Substitutions in a nanobody designed against a YCII-related protein

The target is a YCII-related domain-containing protein from unclassified Chloroflexota.

Target sequence, possibly one domain of the protein: MTDELPPGVAIETIFVVEATYGPDAAERRRPVRAEHLARIARLRDEGIVLEAGGYLDFSTALMLVRAPDADAALALFADDVYLRTGVWTELRARPLGRVVRG

Starting nanobody, numbered sequentially along the chain: QVQLVESGGALVQPGGSLRLSCAASGFTFPLLLYRWYRQAPGKEREWVAGMSRRGGRTSYEDSVKGRFTISRDDARNTVYLQMNSLKPEDTAVYYCNVLRREFYWGQGTQVTVSS

The predicted pose of the binder on its target:
Amino acid sequence: MTDELPPGVAIETIFVVEATYGPDAAERRRPVRAEHLARIARLRDEGIVLEAGGYLDFSTALMLVRAPDADAALALFADDVYLRTGVWTELRARPLGRVVRG
Amino acid sequence: QVQLVESGGALVQPGGSLRLSCAASGFTFPLLLYRWYRQAPGKEREWVAGMSRRGGRTSYEDSVKGRFTISRDDARNTVYLQMNSLKPEDTAVYYCNVLRREFYWGQGTQVTVSS
């Protein structure tokens, strides 16, 4: 059995959630970072978050997520402690066609 | 078409209390996220309080913890900030901020705490 068969390429619709870091985010996240990262880890274990990371210049964080629509993807991260405490100031979600092997 | 309007800002003495309101038109509560920010003269806008949609989870900036309370009334589509034990350093324009599909900001209401 092989997992790499052309033309077995498929497109999976997922969502890119983009969060904007606020001013002094490196300092401001310190008291809540453990909670945030634990939540990200849990969502990865559940297969909901495929990838998550922040640009090292503290501009933006990106989360690639499985969700039924953009509103569900937003709701997933609207509940994050980083948004509630203003470590992130903005949040948006856009659909992405993820190239996968079928 | 959609609008946030803050009210309740006033001049008060140190130790006083105010309740700010943020009336949301064109929205139906509950929304995803509710926050209050403030901006003092010559300073950047800073986060003050936040409340998530579910569970009533709230968080506060350290200098206001125990003095300020964020709440909402879903029937009135209104977010509140109860401010007690006000100090001169609380003087600022206060802004309501909410998330539905996008973030929306109000125009602000002035709070002045001076003896």

All structures and outcomes here come from computation, not from experiment.

The first mutant carries G50D, M51H, R57N and T58Y in the binder's CDR2, and it scores far below the starting design. Before the change, R57 lies against the target's helical residue R84, despite their shared positive charge, while the other three only graze it. The mutant has no reliable docked structure, so the loss cannot be traced to one substitution. The starting sequence remains the working design.

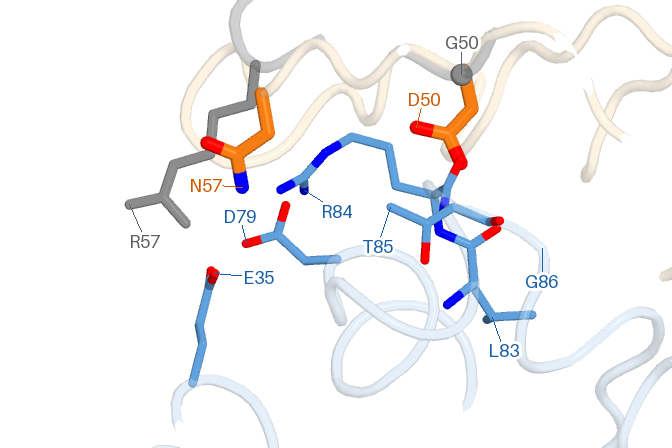
R57N and G50D, overlaid on the earlier pose near the target's E35, L83, R84 and T85, with old side chains gray, new ones orange and target residues blue. Here and below, any dashes link polar atoms that lie close in one sampled model; the text follows the consensus of the predictions, so the two can differ.

L33M, in CDR1, is predicted to bind more weakly. The leucine rests on the target's L83 and R84, and with methionine the model finds no dependable placement. Both side chains are hydrophobic, so the difference may be one of shape, with compact leucine fitting better than a longer, flexible chain. Leucine stays.

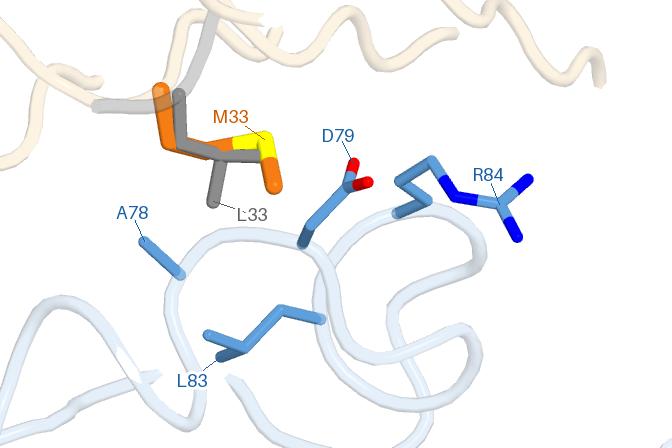
L33M beside the target's A78, L83 and R84.

The CDR2 pair R57K and S59D is computed to be favorable. The binder's S59 had offered a hydrogen bond to the target's R84, whereas D59 forms a salt bridge with it and leans on neighboring T85. K57 still lies against R84, but without the close approach of like charges that arginine made. Farther away, the binder's R101 stops packing against the target's D71. Better charge matching around R84 is a plausible explanation, although the two substitutions cannot be separated. Both enter the working design.

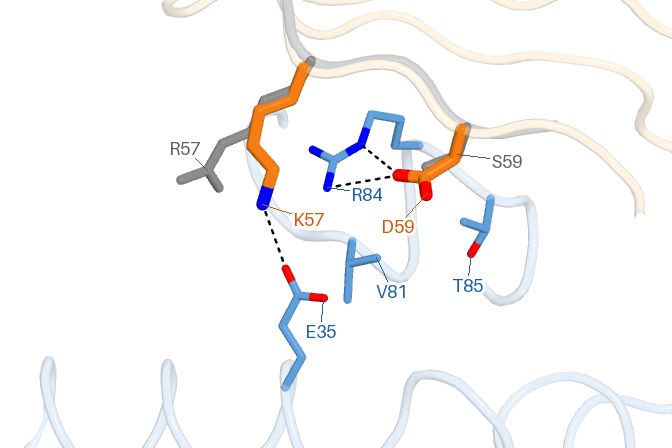
S59D and R57K with the target's E35, V81, R84 and T85.

With L32M in CDR1 and D59I in CDR2, the nanobody is predicted to bind much more weakly. L32 had covered the target's L74, A75 and A78, a nonpolar patch on a helix, and isoleucine cannot reproduce the salt bridge from D59 to the target's R84. No trustworthy complex emerges, and either change could be responsible. Neither is kept.

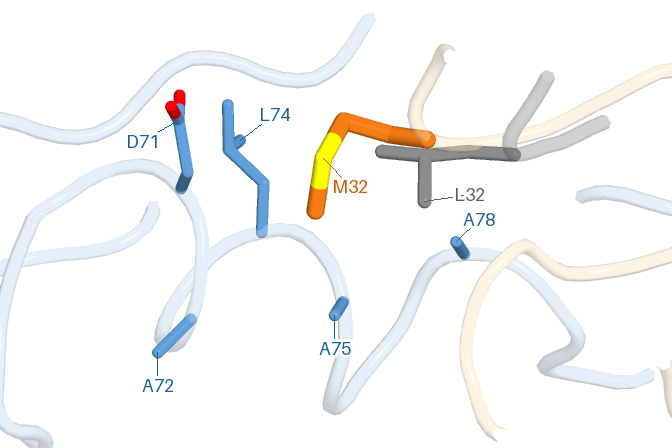
L32M near the target's L74, A75 and A78.

The next mutant combines R35S, S52N, K57E and R101A, spanning all three CDRs, and scores far below the working design. In that design, the binder's R35 hydrogen-bonds to the target backbone at L83, W88 and T89, an arrangement that short serine could hardly reach. The binder's S52 hydrogen-bonds to the target's R84, K57 rests on the same residue, and R101 pairs with the target's D71. With so much altered and no credible pose, the cause stays open, and the set is discarded.

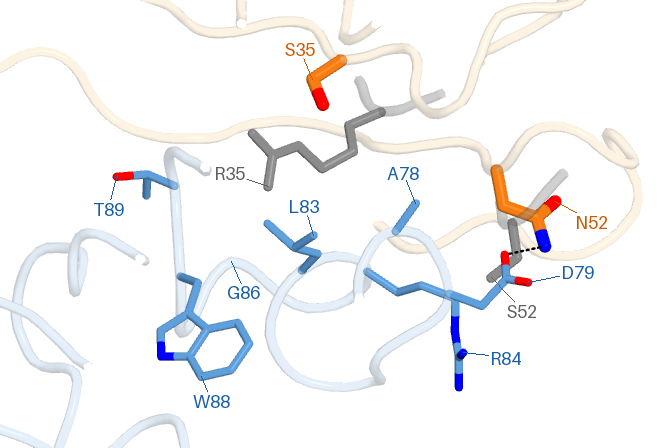
R35S and S52N with the target's D79, L83, R84, W88 and T89.

G55D, in CDR2, scores above the working design. The glycine has no lasting contact, and the aspartate comes near the target's D79, a pairing of like charges that would not itself be expected to help. However, the binder's adjacent R54 gains a salt bridge with D79. The benefit may therefore be indirect, with the aspartate shaping the loop so that its neighbor reaches the target. G55D is carried forward.

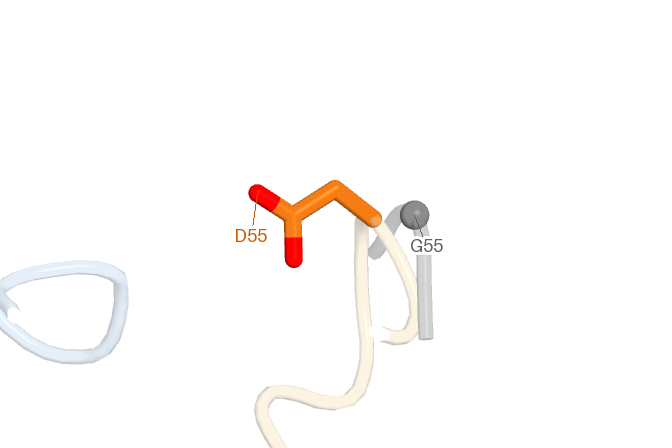
G55D, with no target residue close enough to be drawn.

Together, S52E in CDR2 and R101N in CDR3 are computed to be strongly unfavorable. They replace the serine that hydrogen-bonds to the target's R84 and the arginine that pairs with the target's D71. Glutamate might seem a natural partner for R84, but it is larger than serine and the target's acidic D79 is also nearby. Without a convincing pose, crowding or repulsion remains conjecture. The pair is rejected.

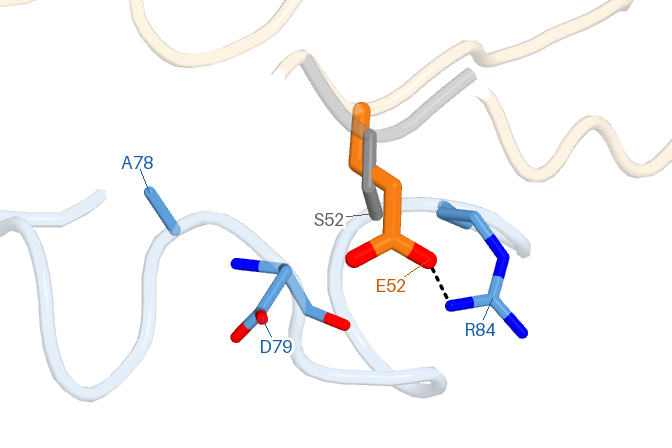
S52E beside the target's A78, D79 and R84.

R101G alone scores about level with the working design. The salt bridge to the target's D71 disappears, and the glycine only brushes D71 and L74. That ion pair evidently contributes little on balance, which makes S52E the likelier culprit in the preceding mutant. The working design keeps R101.

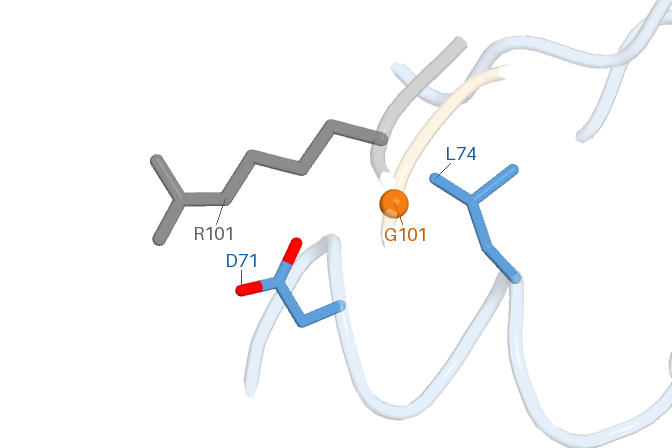
R101G near the target's D71 and L74.

F29S, in CDR1, is computed to be roughly neutral. Neither phenylalanine nor serine holds a steady contact with the target, which fits the indifference to so large a change in side chain. The substitution is not adopted here.

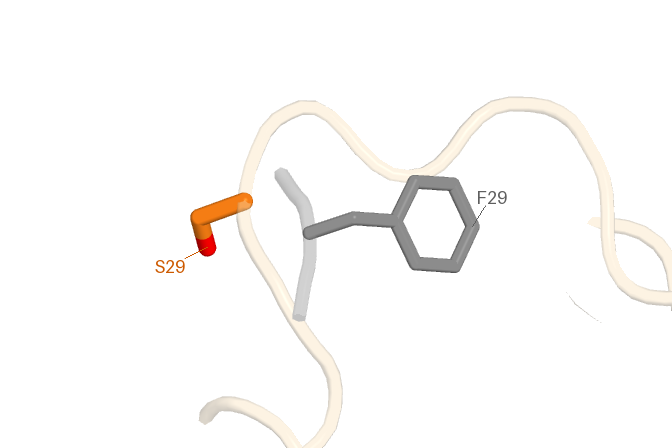
F29S, with no target residue within drawing range.

A mutant bearing R35Y and D59E is predicted to bind far more weakly. Tyrosine has a single hydroxyl on a rigid ring, an unlikely replacement for the arginine's several hydrogen bonds to the target backbone. Glutamate keeps the charge that pairs D59 with the target's R84, but extends it farther. The complex is too uncertain to show which change matters, and both are dropped.

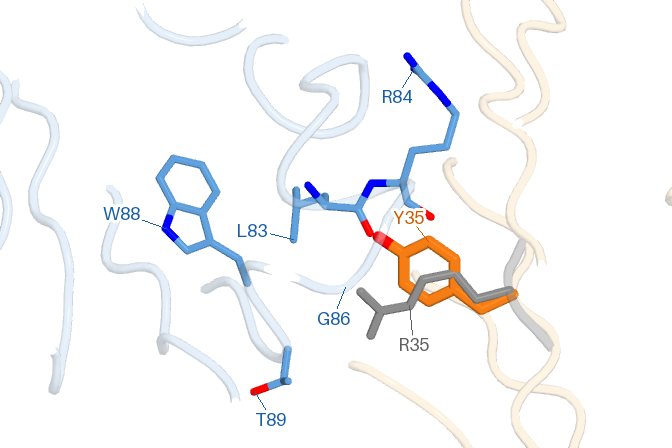
R35Y, overlaid on the earlier pose, with the target's L83, W88 and T89.

G50P, at the start of CDR2, scores far below the working design. The glycine makes only glancing contact with the target's R84, yet the proline mutant cannot be placed with confidence. Proline adds bulk and restricts the backbone, and either could disturb the fit. Glycine is retained.

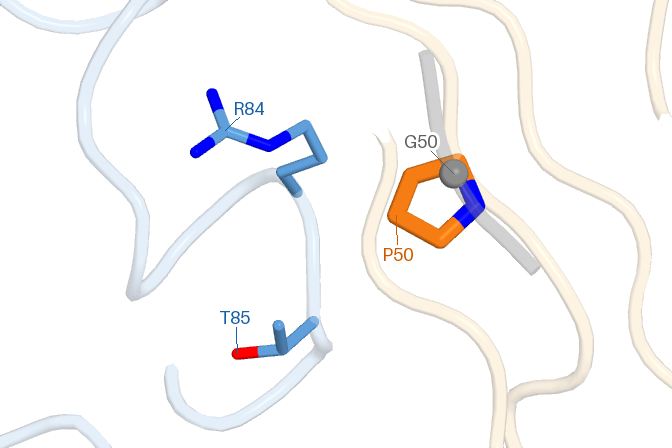
G50P, overlaid on the earlier pose, beside the target's R84 and T85.

For L99M, in CDR3, predicted binding is essentially unchanged. Leucine rests on the target's A78, and methionine reaches L74 and L91 as well, while the binder's F103 shifts from the target's T89 to L91. The wider hydrophobic contact brings no net gain, so L99 remains.

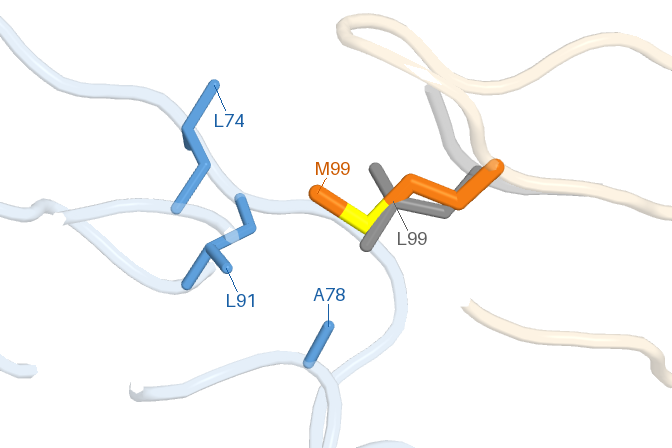
L99M among the target's L74, A78 and L91.

E102I, also in CDR3, scores much the same as the working design. The glutamate has no persistent partner, and isoleucine just skims the target's strand residue L91, probably too lightly to matter. It is not carried forward.

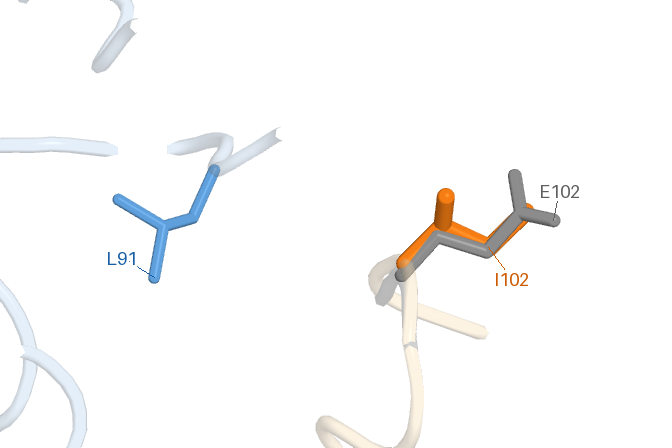
E102I near the target's L91.

G50E is computed to be highly unfavorable. The glycine's faint contact with the target's R84 gives way to a complex with no reliable geometry, even though the new charge complements arginine. Proline and glutamate each cost heavily here, and aspartate was part of another large loss. The simplest inference is that the position has little room for a side chain, and G50 stays.

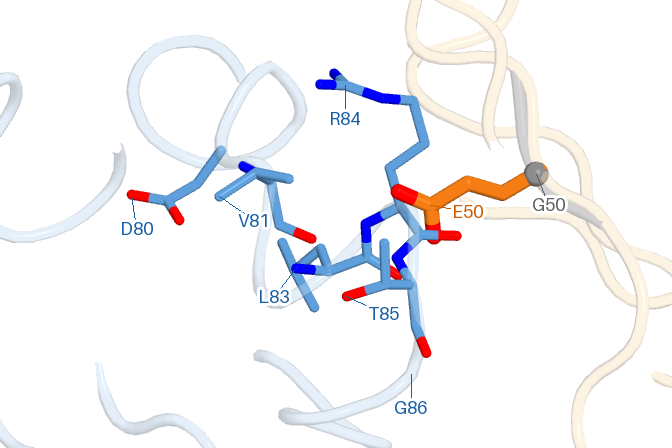
G50E, overlaid on the earlier pose, near the target's L83, R84 and T85.

S52F is predicted to bind much more weakly. The serine's hydrogen bond to the target's R84 is replaced by a ring pressed against D79, D80 and R84. Contacts shift elsewhere too: the binder's L32 leaves the target's A75, and F103 moves from the target's T89 to L91. A bulky nonpolar group seems ill suited to these charged neighbors. Since the mutants with asparagine and glutamate also scored poorly, small size may matter as well as polarity. Serine is kept.

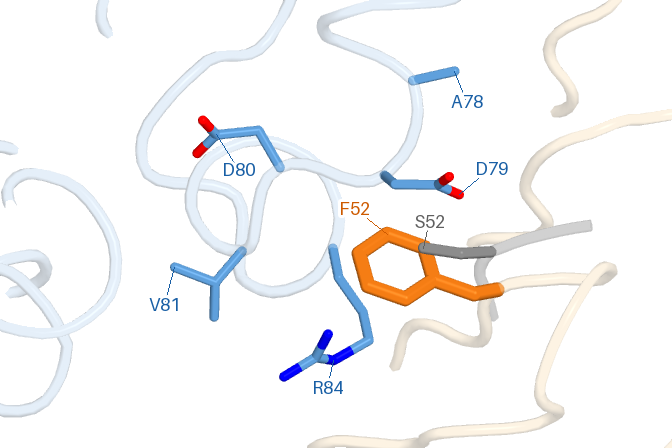
S52F with the target's D79, D80 and R84.

The CDR1 substitutions L32Y and L33I together score far below the working design. Y32 lies on the target's A75 and A78, just as leucine did, while I33 keeps the target's L83 but trades R84 for A78. The binder's L99 loses its hold on A78, S52 settles against the target's D79 and R84, and R54 approaches the target's like-charged R39. The altered shapes may shift the binder on the helix, though the contacts do not fully explain the size of the loss. Both leucines remain.

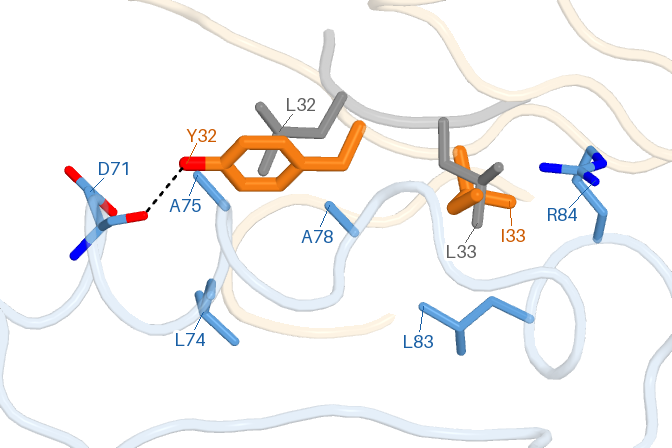
L32Y and L33I along the target's A75, A78, L83 and R84.

Pairing D59E with F103S in CDR3 makes no clear difference to predicted binding. E59 loses the salt bridge, lies along the target's V81, R84 and T85, and nears the target's acidic E35. S103 gives up the phenylalanine's packing on the target's L83, T89 and E90 for hydrogen bonds to E90. Gains and losses may cancel. Because D59E is tolerated in this company, suspicion for the earlier double mutant falls mainly on R35Y. The working design is unchanged.

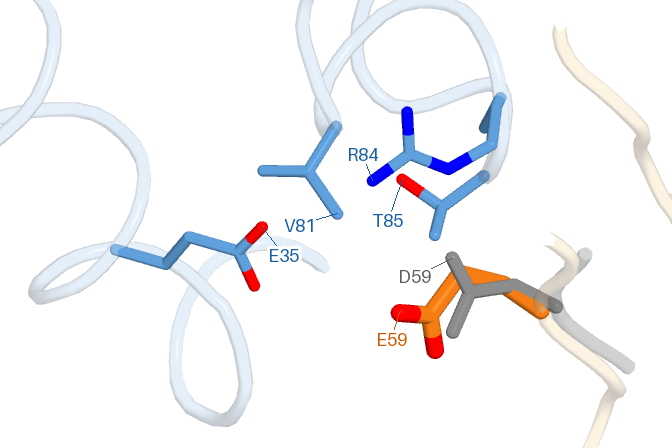
D59E with the target's E35, V81, R84 and T85.

F29S, combined with the CDR3 substitutions R101G, E102K and F103M, is predicted to bind more tightly. S29 stays clear of the target. G101 replaces the salt bridge to the target's D71 with a backbone hydrogen bond, and K102 lightly meets the target's L74. M103 keeps the packing on the target's L83 and E90 but not T89. The binder's framework residue W105 gains a hydrogen bond to E90, while L33 loses contact with the target's R84. F29S and R101G were each neutral alone, so the gain may come from the other two or from the combination. All four join the working design.

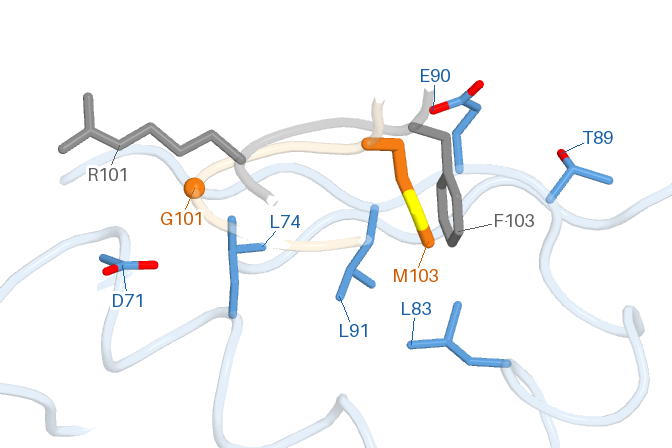
F103M and R101G with the target's D71, L74, L83 and E90.

L33T with R54L is computed to be very unfavorable. The smaller, more polar T33 leaves the target's L83 and only grazes A78. L54 forfeits the arginine's salt bridge and packing with the target's D79 and finds no steady partner, although the like-charge approach to the target's R39 also ends. The binder's L32 slips off the target's A75, while M103 picks up T89. Losing both a hydrophobic contact and an ion pair plausibly accounts for the result, in unknown shares. Neither substitution is kept.

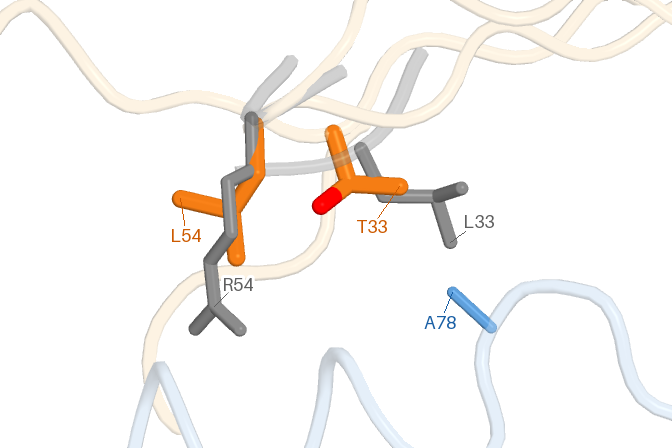
L33T and R54L near the target's A78, with the old binder overlaid on the new pose.

The best design overall carries F29S, G55D, R57K, S59D, R101G, E102K and F103M. It scores far above the start, and its interface is modelled with confidence.

Final nanobody: QVQLVESGGALVQPGGSLRLSCAASGFTSPLLLYRWYRQAPGKEREWVAGMSRRDGKTDYEDSVKGRFTISRDDARNTVYLQMNSLKPEDTAVYYCNVLRGKMYWGQGTQVTVSS

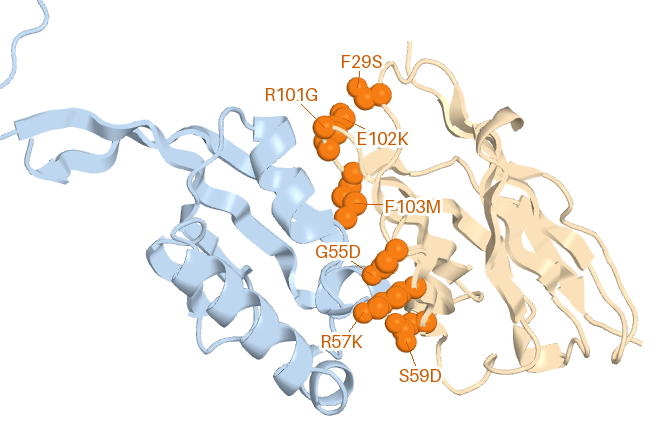
The final complex, with the target pale blue, the binder pale orange and side chains that differ from the start as orange spheres.

The predictions favor a binder that surrounds the target's R84. A small polar S52 hydrogen-bonds to it, D59 supplies an opposite charge, and K57 and framework W47 lie against it. Beside these, R54 pairs with the target's D79, apparently helped by D55. R35 hydrogen-bonds to the target backbone at L83, W88 and T89, and both mutants that replace it score far lower, though each has other changes.

The target's nonpolar L74, A75, A78 and L83 are best met, among the side chains tried, by leucines at binder positions 32 and 33, with leucine or methionine at 99. CDR3 is more permissive: the favored version reaches the target's D71 through R100 and the backbone of G101, and the target's E90 through M103 and the adjoining W105. The predictions disfavor a side chain at position 50, bulk at 52, and reshaping of the two CDR1 leucines. Added contact or a complementary charge appears to help only where there is room for it.